Biochemist: The target is a helix-turn-helix transcriptional regulator from an unclassified Cenarchaeum.

Target sequence: MDGLRLLRCICDEMRFGILEQLSQGEMTVGQIVQKIKRDQPLVSHHLKTLKECGIVSSESRGRHVVYRISSERLSALIVQIQEAGDEINDICDSTCCAK

Starting minibinder: SRKEELMRQLEELFEKIIEIARKHDGEVAKKLEKLFREFKEEPSVQNMVRLYQTLRDVKKKLKKNKEFKPLVRFFYRVLFAFMAA

Modelled complex:
């Protein structure tokens, strides 16, 4: 797995939104759906994709399945991407980051 | 130590941040105070992320305050330096 494959897995509005939520801590599908306010089948589909990529893992806890980001390094990376994006937006007042 | 110095800088910057946040929304300010206290007690990646993302939401709501955004950005630079030290 190289960096390009990782980028392909996270380069989606829904999947990045899910990762933003999970970077705060582990969640069930119901908790993610509540935060993102999108259809549960759609959220479950994207969680499956993130799990296949190895970015997210899941664990059964009794009757519930909890999802988490696979490592602290990945959680910290999500924050760095969020802040880099915000910084770029601040620079691009007149031409919103065409490149 | 370097980590202790960076924590003192974080505390100084947070005092300025929270003063502005209280004027905007007292409930949000209470949440930020709790998260910063939790981060100081246990400076894990998870606690850093919770603090970062809550403060990011406040920054978006206060984007018309020309002093708040640079203050928060400097806080983030010190925060990330603390985590790296």
């Amino acid at each position: 797995m190289d960096g390009l494959r990782l980028l392909r897995c996270i380069c989606d509005e829904m999947r990045f939104g899910i990762l933003e939520q999970l970077s705060q801590g582990e969640m069930t599908v119901g908790q993610i759906v509540q935060k993102i306010k999108r259809d549960q089948p759609l959220v479950s589909h994207h969680l499956k994709t993130l799990k296949e990529c190895g970015i997210v893992s899941s664990e059964s806890r009794g009757r519930h399945v909890v999802y988490r980001i696979s490592s602290e390094r990945l959680s910290a990376l999500i924050v760095q991407i969020q802040e880099a994006g915000d910084e770029i937006n601040d620079i691009c007042d007149s031409t919103c980051c065409a490149k | 130590s370097r980590k202790e110095e960076l924590m003192r800088q974080l505390e100084e910057l947070f005092e300025k941040i929270i003063e502005i946040a209280r004027k905007h929304d007292g409930e949000v300010a209470k949440k930020l105070e709790k998260l910063f206290r939790e981060f100081k007690e246990e400076p894990s990646v998870q606690n850093m992320v919770r603090l970062y993302q809550t403060l990011r939401d406040v920054k978006k709501k206060l984007k018309k305050n020309k002093e708040f955004k640079p203050l928060v950005r400097f806080f983030y630079r010190v925060l990330f330096a603390f985590m790296a030290a």

Structural biologist: All structures and binding outcomes here are computed predictions, not measurements.

Biochemist: What does Gln53→Tyr/Arg73→Asp do to the binder?

Structural biologist: Gln53, in helix 3, hydrogen-bonds to the target's Glu20 backbone, Ser23, Gln24 and Gln82. Arg73, in helix 4, forms a salt bridge with target Asp90. Predicted binding is greatly improved, making this variant the incumbent. Tyr53 lies against the target's Glu20, Gln24 and Gln82, while Asp73 sits uncomfortably near its Glu83 and Asp90. The ring's broad contact may outweigh that repulsion, but the mutations aren't separated.

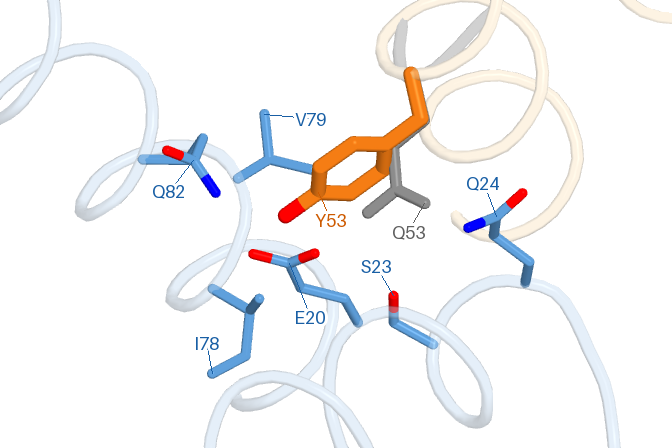
Gln53→Tyr near target Glu20, Gln24 and Gln82, with the old side chain gray, the new one orange and target residues blue. Only one of the repeated predictions is pictured each time, with dashes for its possible hydrogen bonds; a bond that most other predictions lack is treated as absent in the text.

Biochemist: And Lys30→Asp?

Structural biologist: Lys30, in helix 2, has no lasting contact with the target. Predicted binding is essentially unchanged, and the incumbent stays. Aspartate makes no steady contact either, which probably explains the indifference.

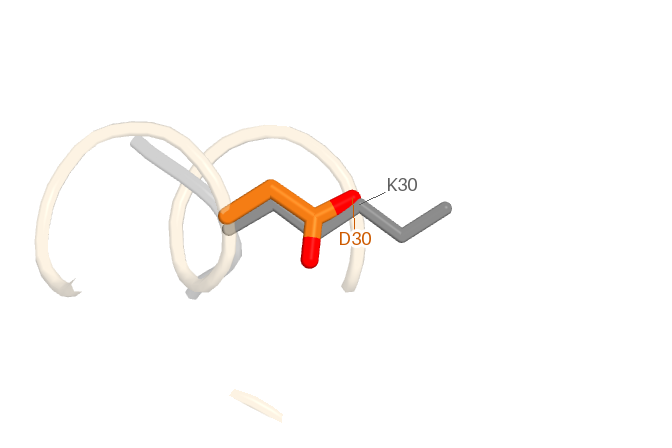
Lys30→Asp, with no target residue near enough to draw.

Biochemist: What about Tyr52→Glu?

Structural biologist: Tyr52, in helix 3, rests on the target's Val79, Gln82 and Glu83, and hydrogen-bonds to Glu83, backbone included. The variant badly underperforms in silico and is dropped. No reliable complex emerges; presumably, replacing the ring with an acid sacrifices packing and repels target Glu83.

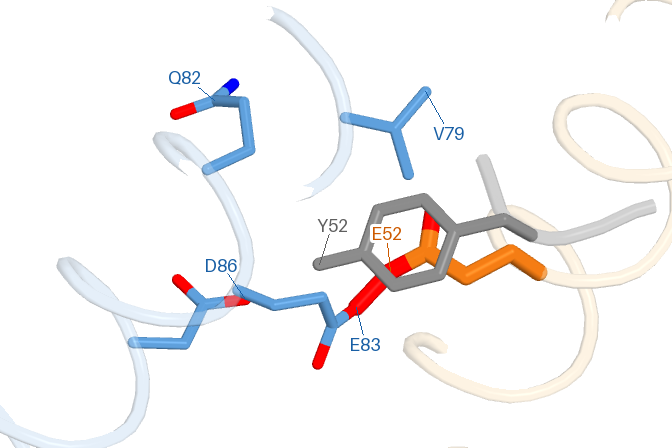
Tyr52→Glu beside target Val79, Gln82, Glu83 and Asp86.

Biochemist: How does Arg50→Thr/Tyr52→Lys/Lys59→Arg/Phe80→Trp fare?

Structural biologist: In helix 3, Arg50 contacts target Gln24 and hydrogen-bonds to its backbone, Tyr52 holds the patch just described, and Lys59 grazes target Glu83. Phe80, in helix 4, covers target Val79 and Glu83. Predicted binding is sharply reduced, so the incumbent stands. The binder's placement becomes uncertain. Losing Tyr52 is a plausible cause, though any of the mutations could contribute.

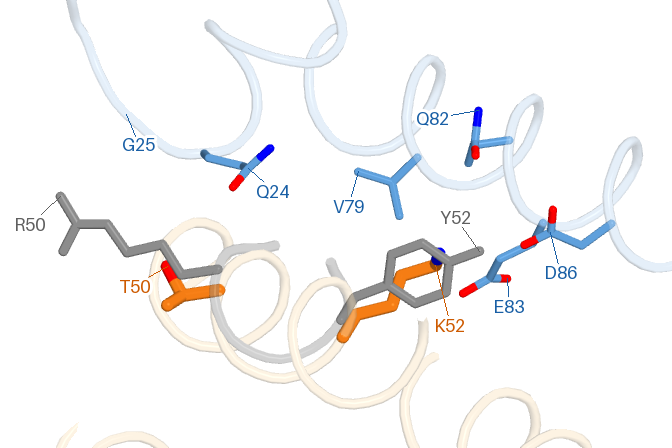
Tyr52→Lys and Arg50→Thr near target Gln24, Val79, Gln82 and Glu83.

Biochemist: What happens with Val49→Asp/Tyr53→Gln?

Structural biologist: Val49, in helix 3, nestles against the target's Ser23, Gln24, Ser75 and Val79; Tyr53 covers its Glu20, Gln24 and Gln82. This pair falls far below the incumbent in silico and is discarded. Again there is no trustworthy binding arrangement. Burying a charge at 49 and surrendering the ring at 53 could both be costly.

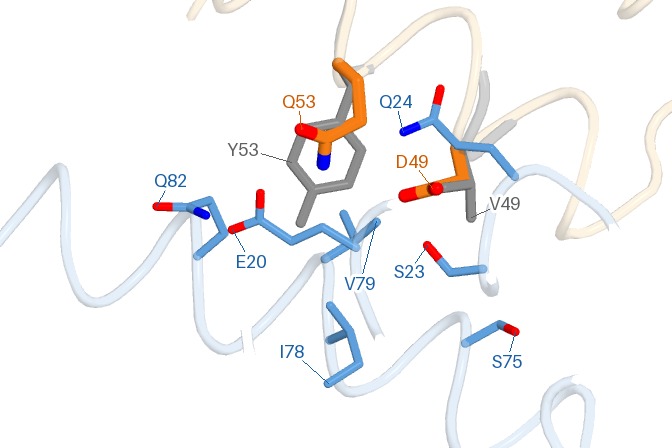
Tyr53→Gln and Val49→Asp, overlaid on the earlier design's pose, near target Glu20, Ser23, Gln24 and Val79.

Biochemist: And Phe74→Pro?

Structural biologist: Phe74 is in helix 4, without steady target contact. Predicted binding is about the same, and we keep the incumbent. Pro74 also stays off the target. Proline usually disrupts helices, so this says little about whether the real fold would tolerate it.

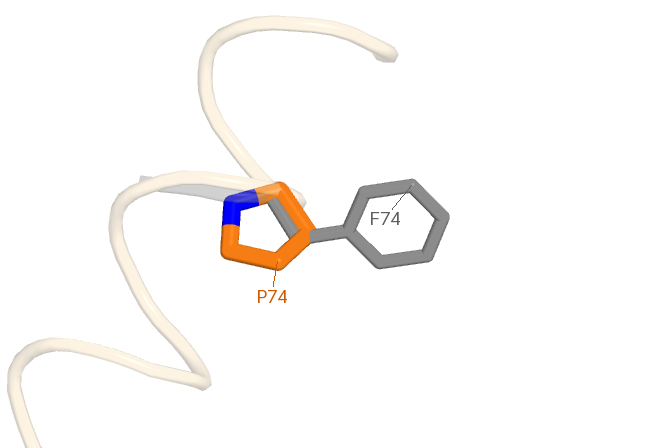
Phe74→Pro, with no target residue within drawing range.

Biochemist: What does Val49→Ser do?

Structural biologist: Val49 still touches the target's Ser23, Gln24, Ser75 and Val79. Serine outperforms it in silico and is carried forward. It hydrogen-bonds to target Ser23 and stays against Gln24, while the binder's Gln46 and Met48 gain contact with target Gly25 and Val79, respectively. A small hydroxyl-bearing side chain may suit this polar spot and let the helix settle closer.

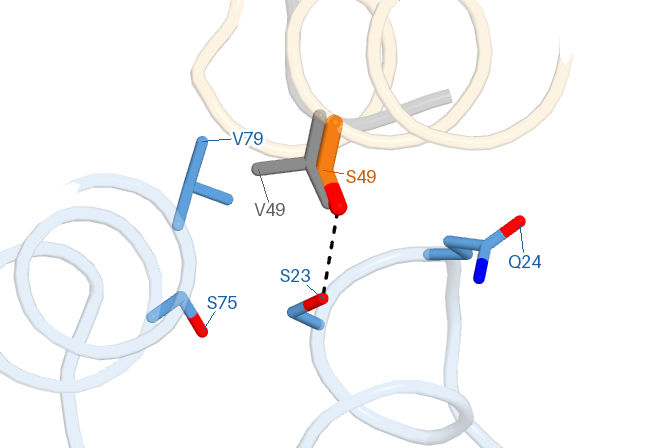
Val49→Ser among target Ser23, Gln24, Ser75 and Val79.

Biochemist: How about Ile18→Met/Lys59→Arg/Asp73→Phe/Tyr76→Phe?

Structural biologist: Ile18, in helix 1, has no steady target contact. Lys59 skims target Glu83, Asp73 lies near the like-charged Glu83 and Asp90, and Tyr76, in helix 4, leans on Glu83. Predicted binding is improved, giving a new incumbent. Arg59 forms salt bridges with target Glu83 and Asp86, and Phe73 spreads across the target's Glu83, Asp86, Glu87 and Asp90. Phe76 keeps its predecessor's contact, and Met18 stays clear. Better charge matching and added packing probably help, but no single mutation can be credited.

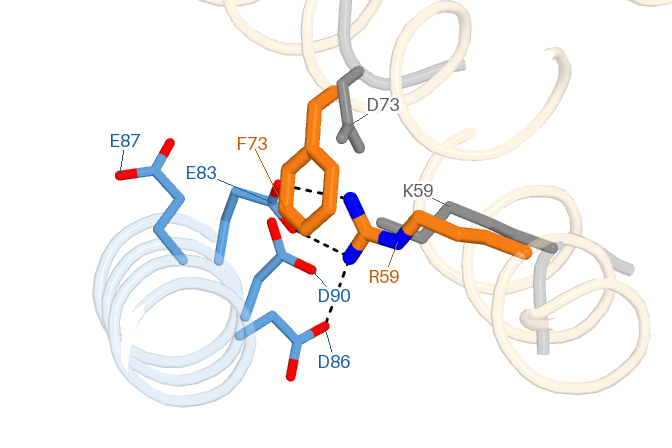
Asp73→Phe and Lys59→Arg beside target Glu83, Asp86, Glu87 and Asp90.

Biochemist: What comes of Ser49→Leu?

Structural biologist: Ser49 hydrogen-bonds to target Ser23, including its backbone, and touches Gln24. With leucine, predicted binding is heavily reduced, so serine stays. Leu49 contacts target Ser23 and Val79 without those bonds. The binder's Val45 loses target Ser75 and Ala76, and its Gln46 loses target Gln24, suggesting that the extra bulk wedges the helix away.

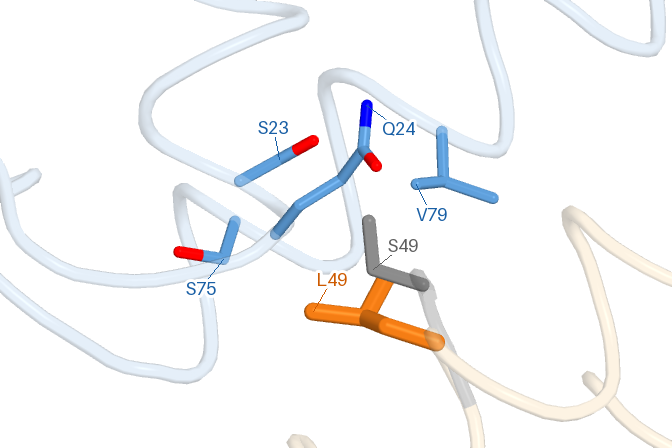
Ser49→Leu among target Ser23, Gln24, Ser75 and Val79.

Biochemist: And Tyr52→His/Arg59→Ala/Phe73→His/Phe76→Pro?

Structural biologist: All these positions contact target Glu83. Tyr52 also reaches the target's Val79 and Gln82, Arg59 its Asp86, and Phe73 the acidic stretch through Asp90. The combination underperforms in silico by a wide margin and is set aside. His52 retains some packing without the hydrogen bonds, and Ala59 loses the salt bridges. His73 keeps only a hydrogen bond to target Asp90, which the binder's Lys69 releases. Pro76 still touches target Glu83 but may strain its helix. The losses probably accumulate.

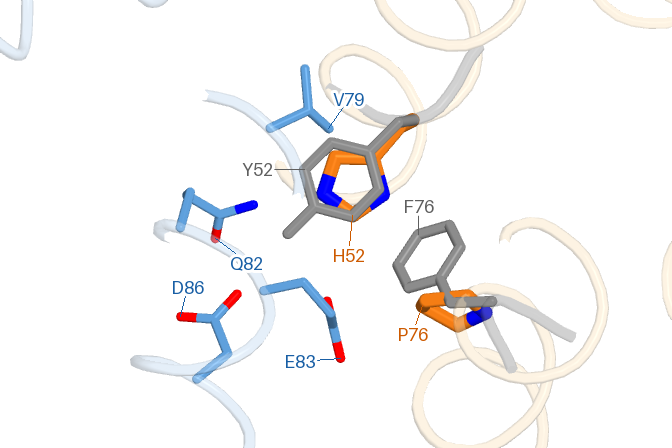
Tyr52→His and Phe76→Pro near target Val79, Gln82, Glu83 and Asp86.

Biochemist: What about Phe80→Tyr?

Structural biologist: Phe80 sits against the target's Val79, Gln80 and Glu83. Predicted binding is reduced, and phenylalanine is retained. Of those partners, Tyr80 keeps only Gln80. Its hydroxyl gains no hydrogen bond to the target and may push the ring off nonpolar Val79.

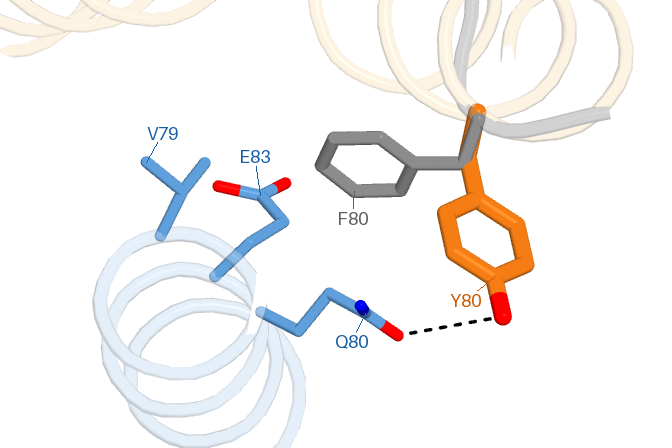
Phe80→Tyr beside target Val79, Gln80 and Glu83.

Biochemist: How does Tyr52→Arg compare?

Structural biologist: Tyr52 packs against target Val79, Gln82 and Glu83, hydrogen-bonding to the last. Arginine substantially underperforms in silico, leaving the incumbent in place. It forms salt bridges with the target's Glu20, Glu83 and Asp86, but gives up Val79 and tyrosine's hydrogen bonds, and binder Ser49 loses its backbone bond to target Ser23. Complementary charge apparently cannot replace the ring's fit.

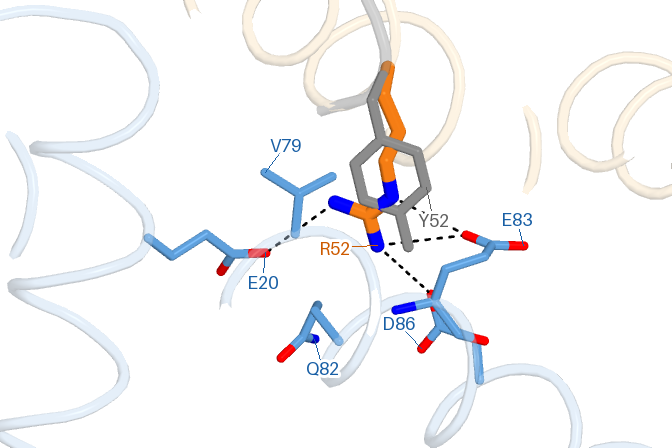
Tyr52→Arg near target Glu20, Val79, Glu83 and Asp86.

Biochemist: And Tyr53→Thr?

Structural biologist: Tyr53 now spans the target's Glu20, Gln24 and Val79. Predicted binding is greatly reduced, so tyrosine remains. Thr53 reaches only Gln24 and seems too short to cover this surface.

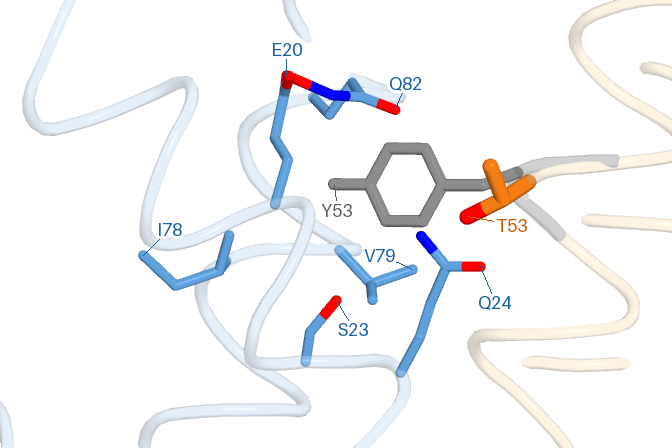
Tyr53→Thr near target Glu20, Gln24 and Val79.

Biochemist: What does Arg50→Glu/Tyr52→Phe give?

Structural biologist: Arg50 leans on target Gln24, and Tyr52 both packs and hydrogen-bonds around target Glu83. The incumbent far outperforms this variant in silico and is kept. Both new residues preserve the packing, but Phe52 lacks the hydrogen bonds. That implicates the hydroxyl, although adding an acid near an acidic target may also hurt.

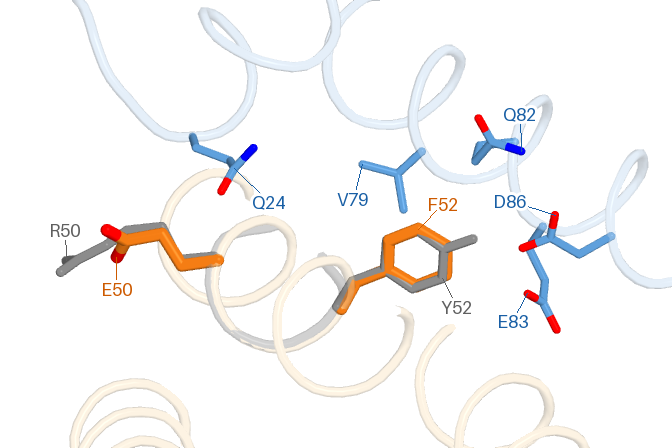
Tyr52→Phe and Arg50→Glu near target Gln24, Val79, Gln82 and Glu83.

Biochemist: What about Val45→Ile/Gln46→Glu/Tyr52→Phe/Phe73→Leu?

Structural biologist: In helix 3, Val45 touches the target's Glu72, Ser75 and Ala76, and Gln46 its Gln24 and Gly25. Tyr52 bonds to target Glu83, and Phe73 covers the acidic stretch. Predicted binding is much reduced, and none of these is adopted. Ile45 and Glu46 keep the same partners, but Phe52 again lacks the hydrogen bonds and Leu73 only brushes the target. Binder Arg59 trades target Glu83 for Asp90. The changes at 52 and 73 look likeliest to matter, though neither is isolated.

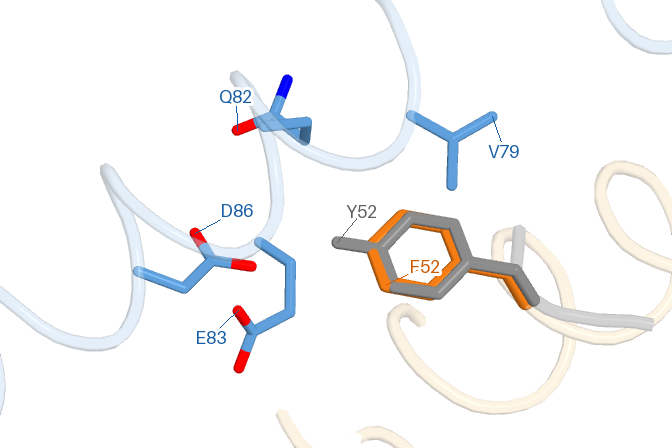
Tyr52→Phe beside target Val79, Gln82, Glu83 and Asp86.

Biochemist: And Gln46→Tyr?

Structural biologist: Gln46 rests against target Gln24 and Gly25. Predicted binding is effectively unchanged, so glutamine stays. Tyr46 adds contact with target Ser23, which apparently counts for little at this edge of the interface.

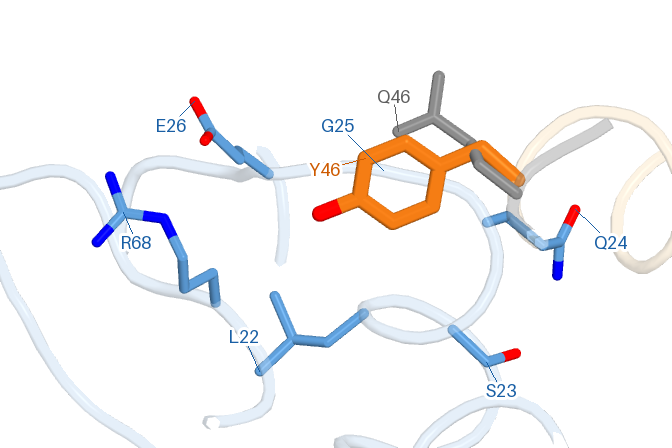
Gln46→Tyr near target Ser23, Gln24 and Gly25.

Biochemist: Which design is best overall?

Structural biologist: The incumbent, carrying Ile18→Met/Val49→Ser/Gln53→Tyr/Lys59→Arg/Arg73→Phe/Tyr76→Phe. It far outperforms the start in silico, with a confidently predicted interface.

Final sequence: SRKEELMRQLEELFEKIMEIARKHDGEVAKKLEKLFREFKEEPSVQNMSRLYYTLRDVRKKLKKNKEFKPLVFFFFRVLFAFMAA

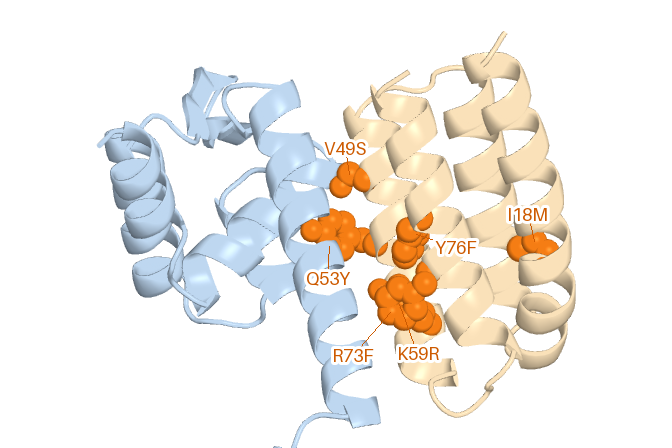
The final complex, with the target pale blue, the binder pale orange and side chains differing from the start as orange spheres.

Biochemist: What does this target want from a binder?

Structural biologist: The predictions favor an interface carried by binder helices 3 and 4. Position 52 wants tyrosine, packing on target Val79 and hydrogen-bonding to Glu83. Position 53 favors a broad ring across target Glu20 and Gln24, position 49 a small serine bonding to target Ser23, and position 80 phenylalanine against target Val79. Arg59 and Phe73 suit the target's acidic stretch from Glu83 to Asp90, though their evidence comes from combined mutations; binder Arg56 and Lys69 add salt bridges there.

The predictions argue against charge at 52, bulk at 49, a short side chain at 53 and a hydroxyl on the ring at 80. They also caution against removing Tyr52's hydroxyl or burying an acid at 49, though neither change appears alone.